The target was the response regulator receiver protein from Hirschia.

Target sequence: MIEKFEAPKRDPKNQQLLIYSENIELVRMQRDMLKPYGVRNIVSATSPDEMMEQSAVHSMGTILVNGSSRVDPRKIISALRNEEKVRDPFAQVFFVTGSSSAQLINMIVRSGYDGILCLPFSRARLWKTIERMSETQRQFVRVGDYFGPDRRTAPAATPPKTEERRKEELLKKMGQQSQKAG

Starting nanobody (both chains numbered sequentially, without antibody-specific numbering): QVQLVESGGGLVQAGGSLRLSCAASGRTSSTKTMGWFRQAPGKEREFVAAIVVEVGATYYADSVKGRFTISRDNAKNTVYLQMNSLKPEDTAVYYCAATPSRRGLQLPERYQYWGQGTQVTVSS

All structures and binding effects described here came from computation, not experiment.

The first design carried p.Glu54Arg in the binder's CDR2, and predicted affinity fell. Glu54 had formed a salt bridge with target Arg87, whereas the arginine variant could not be placed reliably on the target. Reversing the charge probably turned an attraction into a repulsion. The starting nanobody remained the incumbent, meaning the best design so far.

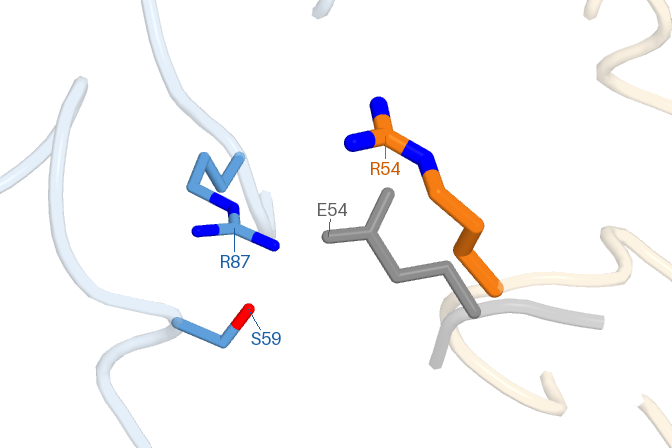
p.Glu54Arg beside target Ser59 and Arg87, with the old side chain gray, the new one orange and target residues blue, as in all close-ups. Dashes in these pictures mark polar contacts in a single prediction; the discussion ignores those that don't recur across predictions.

Next came p.Ala57Asn + p.Tyr59Ser, also in CDR2, with a strongly negative predicted effect. Ala57 had rested against target Phe90 and Tyr59 against target Lys4, and the new complex had no dependable geometry. A polar amide may suit an aromatic neighbor poorly, and serine offers far less packing surface than tyrosine, but the two effects could not be separated.

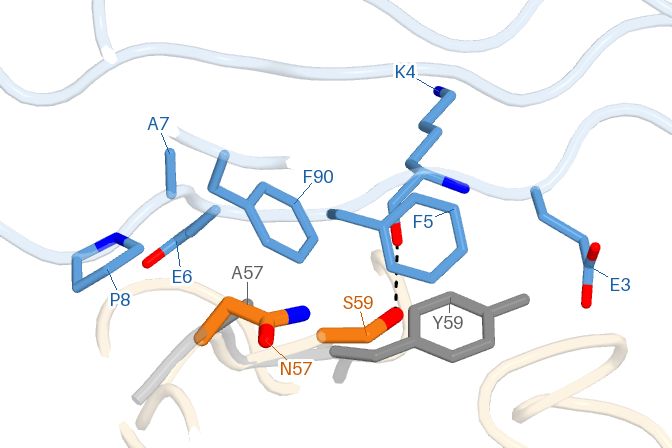
p.Ala57Asn + p.Tyr59Ser with target residues Glu3 through Pro8 and Phe90.

The design with p.Thr58His underperformed badly in silico. Thr58, in CDR2, had made a main-chain hydrogen bond with the backbone of target Glu6. Histidine has the same backbone groups, yet no clear binding mode emerged, which suggested that side-chain shape mattered for holding this segment in place.

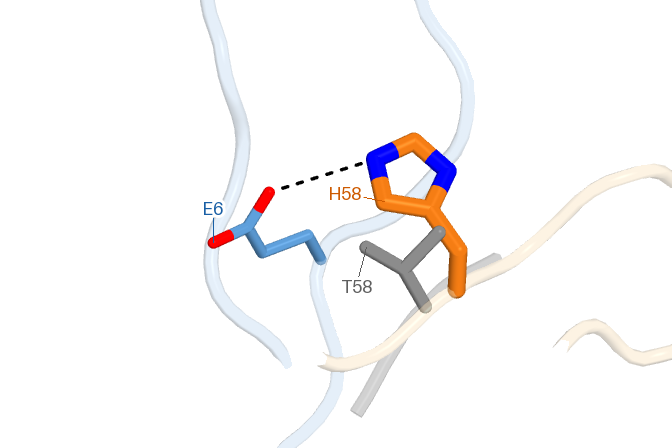
p.Thr58His next to target Glu6.

With p.Gly56Pro, predicted affinity dropped sharply. Gly56 in CDR2 had only grazed target Glu6 and Pro8, so there was little direct contact to lose, but the variant's placement became uncertain. Glycine can adopt backbone angles that proline's ring forbids, and the loop may have needed them.

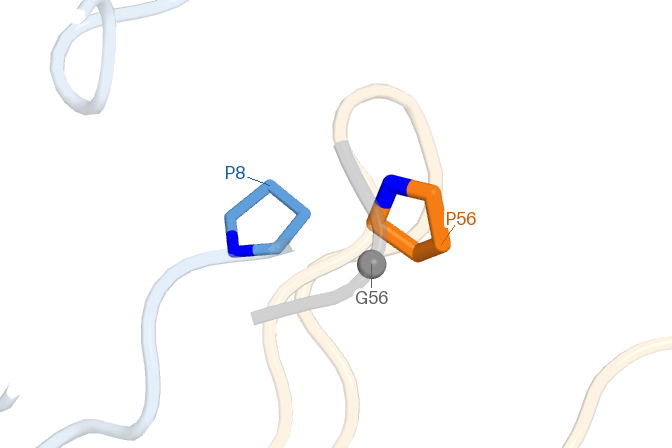
p.Gly56Pro near target Pro8.

At the same position, p.Gly56Trp was predicted to be very harmful. The large indole did not turn glycine's faint contacts into any trustworthy arrangement. Taken with proline, this suggested that the turn needed glycine's flexibility, its small size or both.

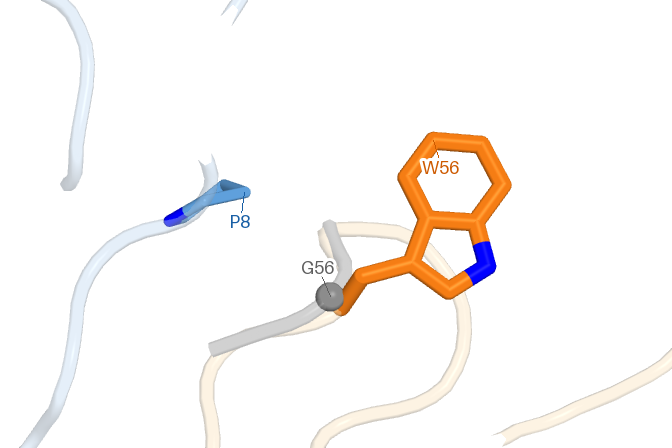
p.Gly56Trp near target Pro8.

For p.Val55Gln in CDR2, the predicted effect was negative. Like valine, glutamine lay against target Asp88 and Phe90, and it added a hydrogen bond to the backbone of target Arg87. Binder Glu54 also gained packing with Arg87, and binder Arg102 with target Pro89. These additions did not explain the decline. Possibly, burying a polar amide beside Phe90 cost more than the hydrogen bond returned.

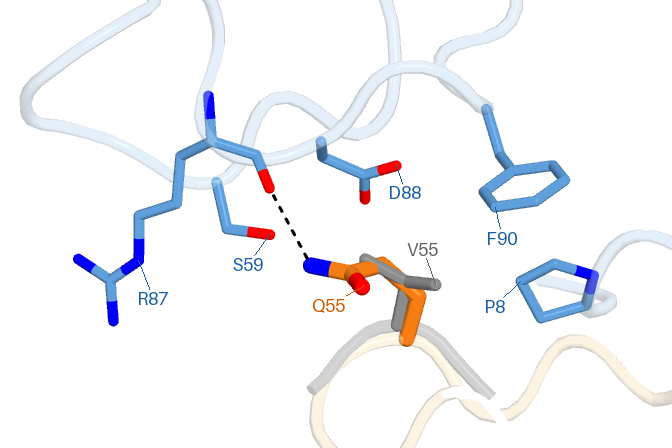
p.Val55Gln among target Pro8, Ser59, Arg87, Asp88 and Phe90.

The edit p.Thr58Asp lowered predicted affinity steeply. Threonine's backbone pairing with target Glu6 gave way to an unresolved interface. Aspartate would put a negative charge near that glutamate, and it also favors an extended backbone less than threonine does. Either could have contributed.

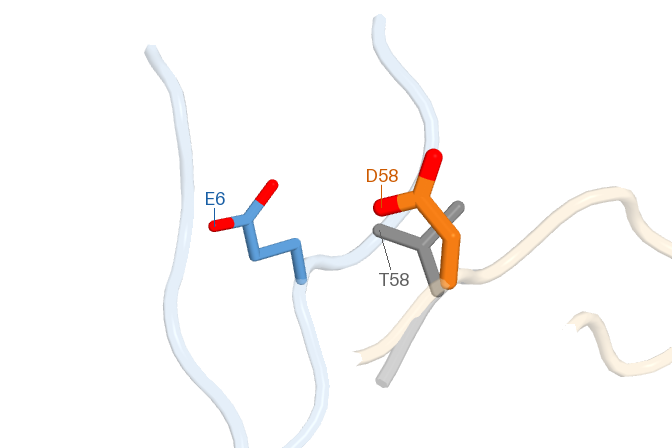
p.Thr58Asp next to target Glu6.

In CDR3, p.Gln106Ser was predicted to be harmless, though no improvement. Gln106 had leaned on target Met1, while the shorter serine just brushed Met1 and Glu3. That side-chain packing apparently contributed little. The incumbent kept its glutamine.

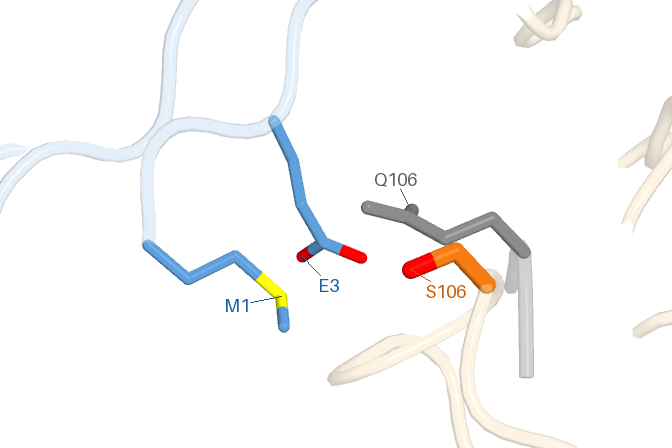
p.Gln106Ser with target Met1 and Glu3.

Another CDR3 design, p.Arg103Lys, performed about as well as the incumbent in silico. Arg103 had made a salt bridge with target Glu83 while lying against the similarly charged target Arg142. Lysine packed against both without the bridge or the close approach of like charges, so the loss and the relief may have cancelled. The edit was not kept.

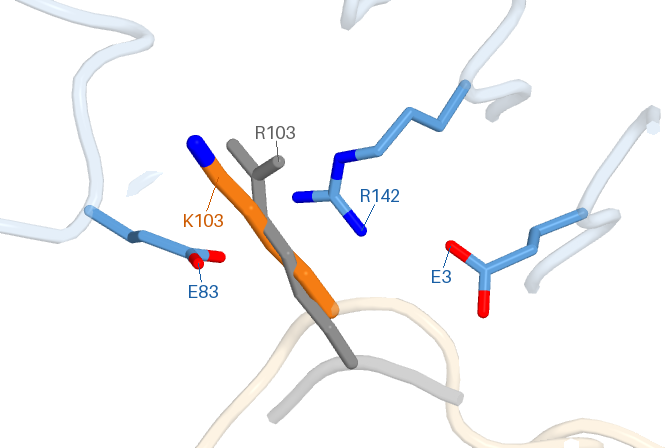
p.Arg103Lys with target Glu3, Glu83 and Arg142.

The combination p.Thr58Asn + p.Arg103Pro had a large negative predicted effect. It altered both the residue paired with target Glu6 and the one reaching target Glu83 and Arg142, and the nanobody found no convincing position. Proline removes a charge and constrains the backbone, but this design could not show how much of the damage was its own.

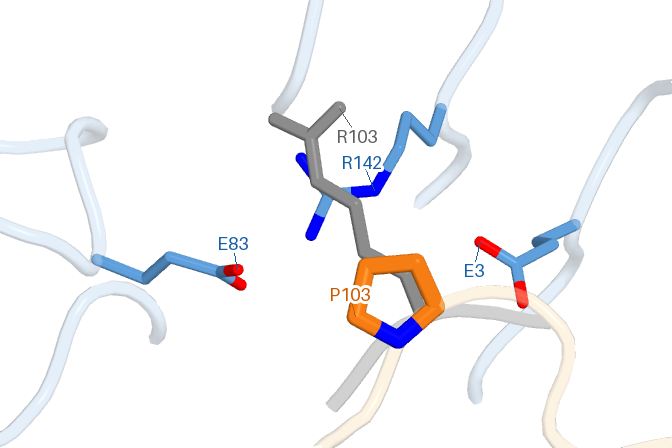
p.Arg103Pro laid onto the earlier design's pose, with target Glu3, Glu83 and Arg142.

Predicted affinity fell a long way with p.Val55Ala + p.Leu105Ile. Val55 had covered target Asp88 and Phe90. Leu105, in CDR3, had packed against target Phe5 while its backbone hydrogen-bonded to target Glu3. The variant's contacts were too uncertain to read. Alanine shrinks one nonpolar contact and isoleucine moves the branch point at the other, so either or both could have been responsible.

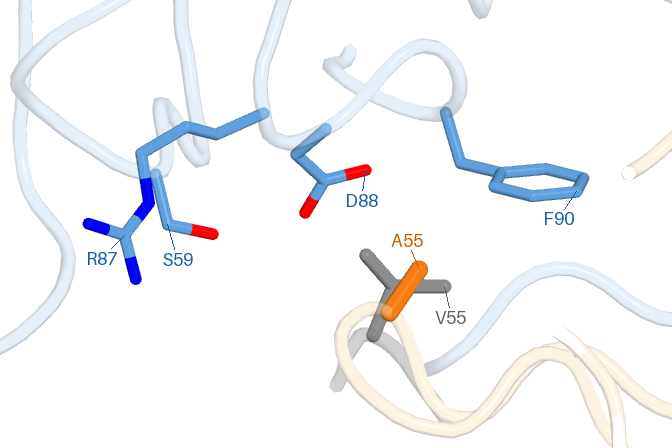
p.Val55Ala with target Ser59, Arg87, Asp88 and Phe90.

On its own, p.Arg103Phe was predicted to be severely harmful. Arginine's contacts with target Glu83 and Arg142 were not replaced by any well-defined fit. Since lysine had been tolerated, a rigid, uncharged ring seemed a poor substitute for a flexible, positive chain among these charged residues.

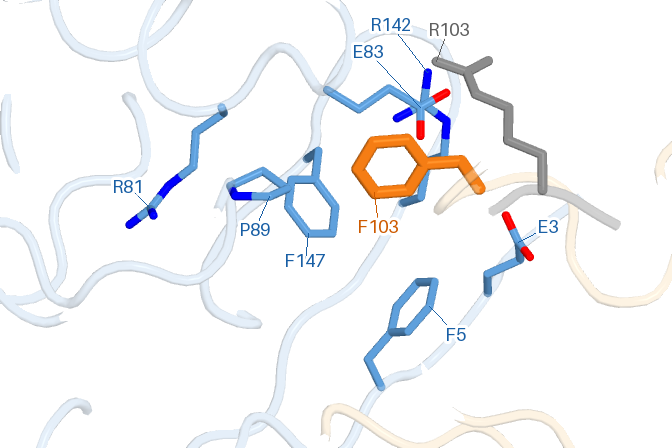
p.Arg103Phe surrounded by target Glu3, Phe5, Arg81, Glu83, Pro89, Arg142 and Phe147.

With p.Arg102Thr in CDR3, predicted affinity rose. Arg102 had packed against target Glu83 and hydrogen-bonded to the backbone of target Arg87. Threonine kept the Glu83 packing and bonded to both Glu83 and target Arg142, using its side chain as well as its backbone. Binder Lys32 gained a hydrogen bond to the Glu83 backbone and binder Val55 reached target Pro8, although binder Arg103 lost its salt bridge. A small, neutral hydroxyl residue probably fitted more closely here and reduced the positive charge near the target's arginines. This design became the incumbent.

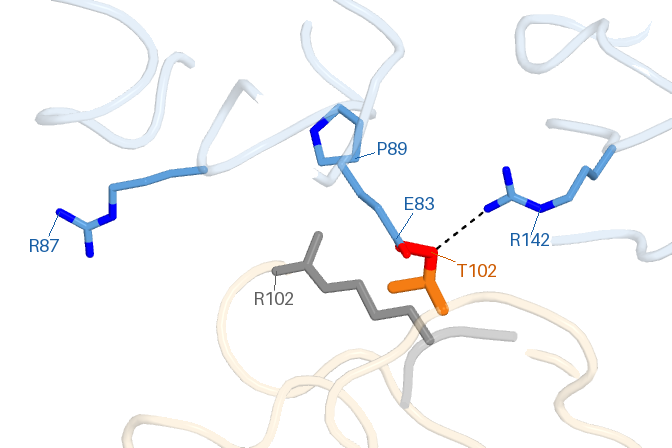
p.Arg102Thr with target Glu83, Arg87, Pro89 and Arg142.

Tried alone on that background, p.Thr58Asn underperformed by a wide margin in silico. The main-chain bond with target Glu6 survived and binder Arg103 regained its salt bridge with target Glu83, while binder Val55 lost contact with target Pro8. Those small shifts hardly accounted for so large a drop. However, histidine, aspartate and asparagine all lack threonine's branch at the beta carbon, a feature that favors strand-like backbones.

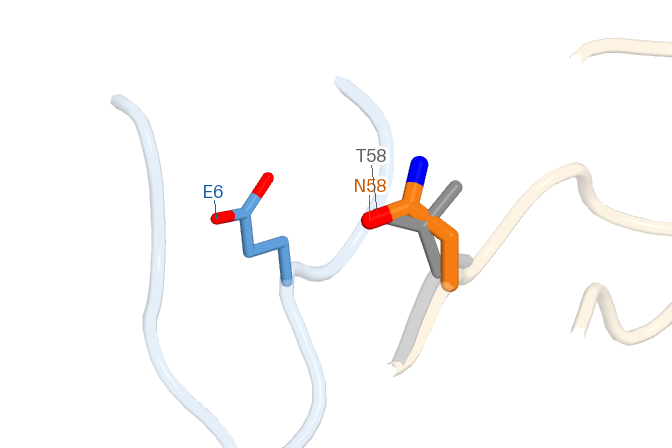
p.Thr58Asn next to target Glu6.

The predicted effect of p.Leu105Arg was strongly negative. Leucine had supplied a nonpolar partner for target Phe5 and a backbone bond to target Glu3, and with arginine no credible complex formed. Even with a glutamate nearby, this site appeared to prefer hydrophobic packing to a long, charged side chain.

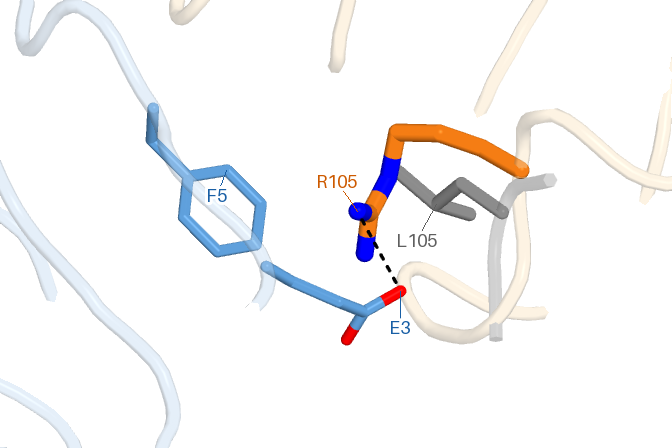
p.Leu105Arg with target Glu3 and Phe5.

The pair p.Thr58Val + p.Gln112Asp was predicted to be helpful. Val58 preserved the backbone bond with target Glu6 and added packing against it, and binder Val52 came into contact with target Phe90. Position 112, in CDR3, had no persistent target contact with either side chain. Valine is beta-branched like threonine, which fitted the pattern at position 58, but an indirect contribution from Asp112 could not be excluded. Both edits passed into the new incumbent.

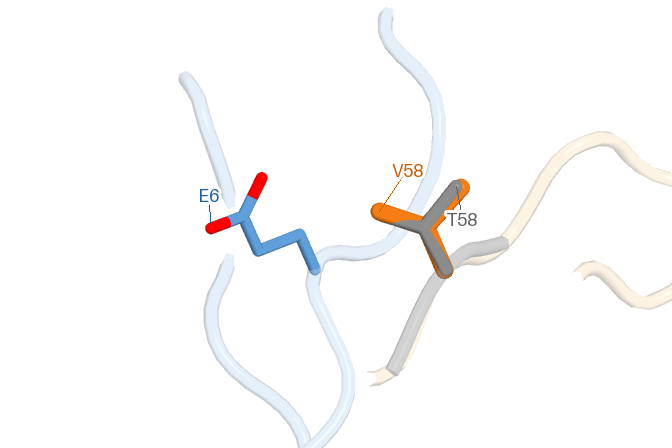
p.Thr58Val next to target Glu6.

The design adding p.Tyr59Leu outperformed the incumbent in silico. Tyr59 had by then been lying along target Glu3, Lys4 and Phe5, and leucine covered the same residues. Binder Gln106 gained a hydrogen bond to the backbone of target Ile2. Meanwhile binder Val52 left target Phe90, and binder Thr102 lost its packing with target Glu83 and its backbone bond to target Arg142. This mixed exchange gave no clear explanation, though a more compact hydrophobic side chain may have let the target's N-terminal segment settle better. Leu59 was carried forward.

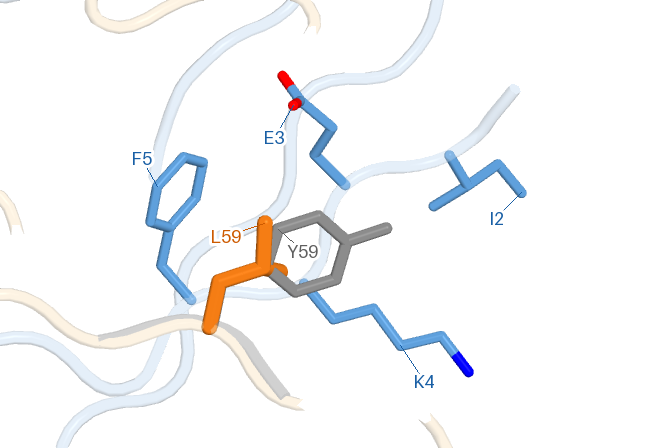
p.Tyr59Leu along target Ile2, Glu3, Lys4 and Phe5.

With p.Arg103Met, predicted affinity fell. Methionine packed against target Glu83 and Arg142 as arginine had, without the like-charge pairing, and binder Thr102 recovered its Glu83 packing and its backbone bond to Arg142. The contacts alone therefore did not explain the result. Considering lysine and phenylalanine too, positive charge near target Glu83 and Glu3 probably helped even without a direct salt bridge. Arg103 stayed.

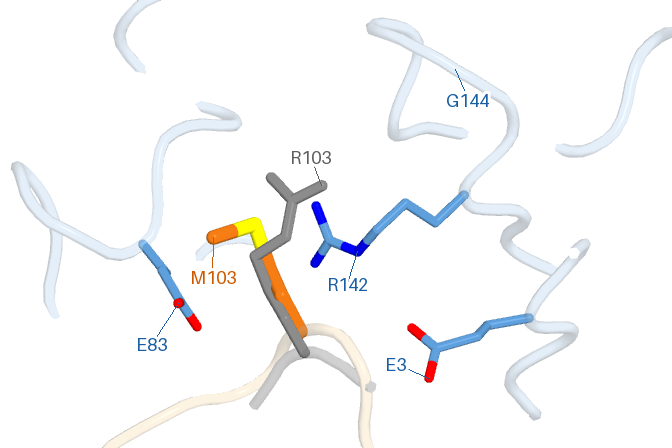
p.Arg103Met with target Glu3, Glu83, Arg142 and Gly144.

The best design overall was thus the incumbent carrying p.Thr58Val + p.Tyr59Leu + p.Arg102Thr + p.Gln112Asp. It far outperformed the starting nanobody in silico, and its interface was modelled with confidence.

Final sequence: QVQLVESGGGLVQAGGSLRLSCAASGRTSSTKTMGWFRQAPGKEREFVAAIVVEVGAVLYADSVKGRFTISRDNAKNTVYLQMNSLKPEDTAVYYCAATPSTRGLQLPERYDYWGQGTQVTVSS

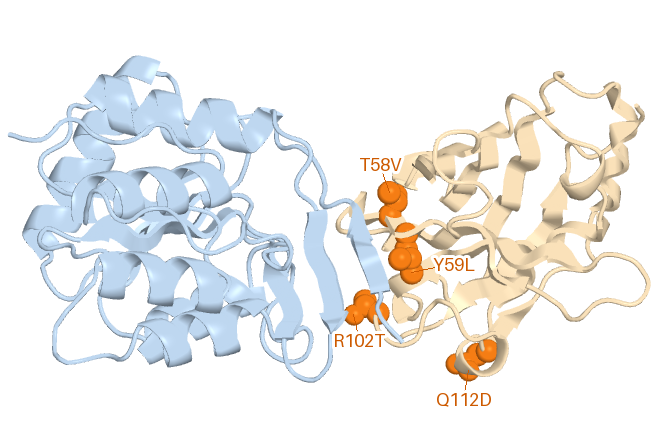
The whole final complex, with the target pale blue, the binder pale orange and the side chains that differ from the start as orange spheres.

Overall, the predictions favored a binder that held the target's N-terminal segment, Met1 through Glu6, with backbone hydrogen bonds and nonpolar packing. In CDR2, that meant a beta-branched residue at 58, valine in the best design, paired with target Glu6 and flanked by framework Tyr60, plus leucine at 59 along target Glu3 to Phe5. In CDR3, the backbones of Gly104 and Leu105 bonded to target Glu3, Leu105 covered target Phe5, and Gln106 and Leu107 met target Met1. Position 106 also accepted serine in the starting background.

Around target Glu83 to Phe90, the predictions favored an acidic binder residue at 54 facing Arg87, compact nonpolar residues at 55 and 57 against Phe90, and glycine at 56 between them. Beside Glu83, they preferred a small hydrogen-bonding threonine at binder position 102 and a flexible, positive side chain at 103.

The computed results argued against arginine at binder positions 54 and 105, glutamine at 55, proline or tryptophan at 56, histidine, aspartate or asparagine at 58, and uncharged replacements at 103. Extra contacts alone did not guarantee higher predicted affinity, so each side chain's shape and charge also had to suit its site.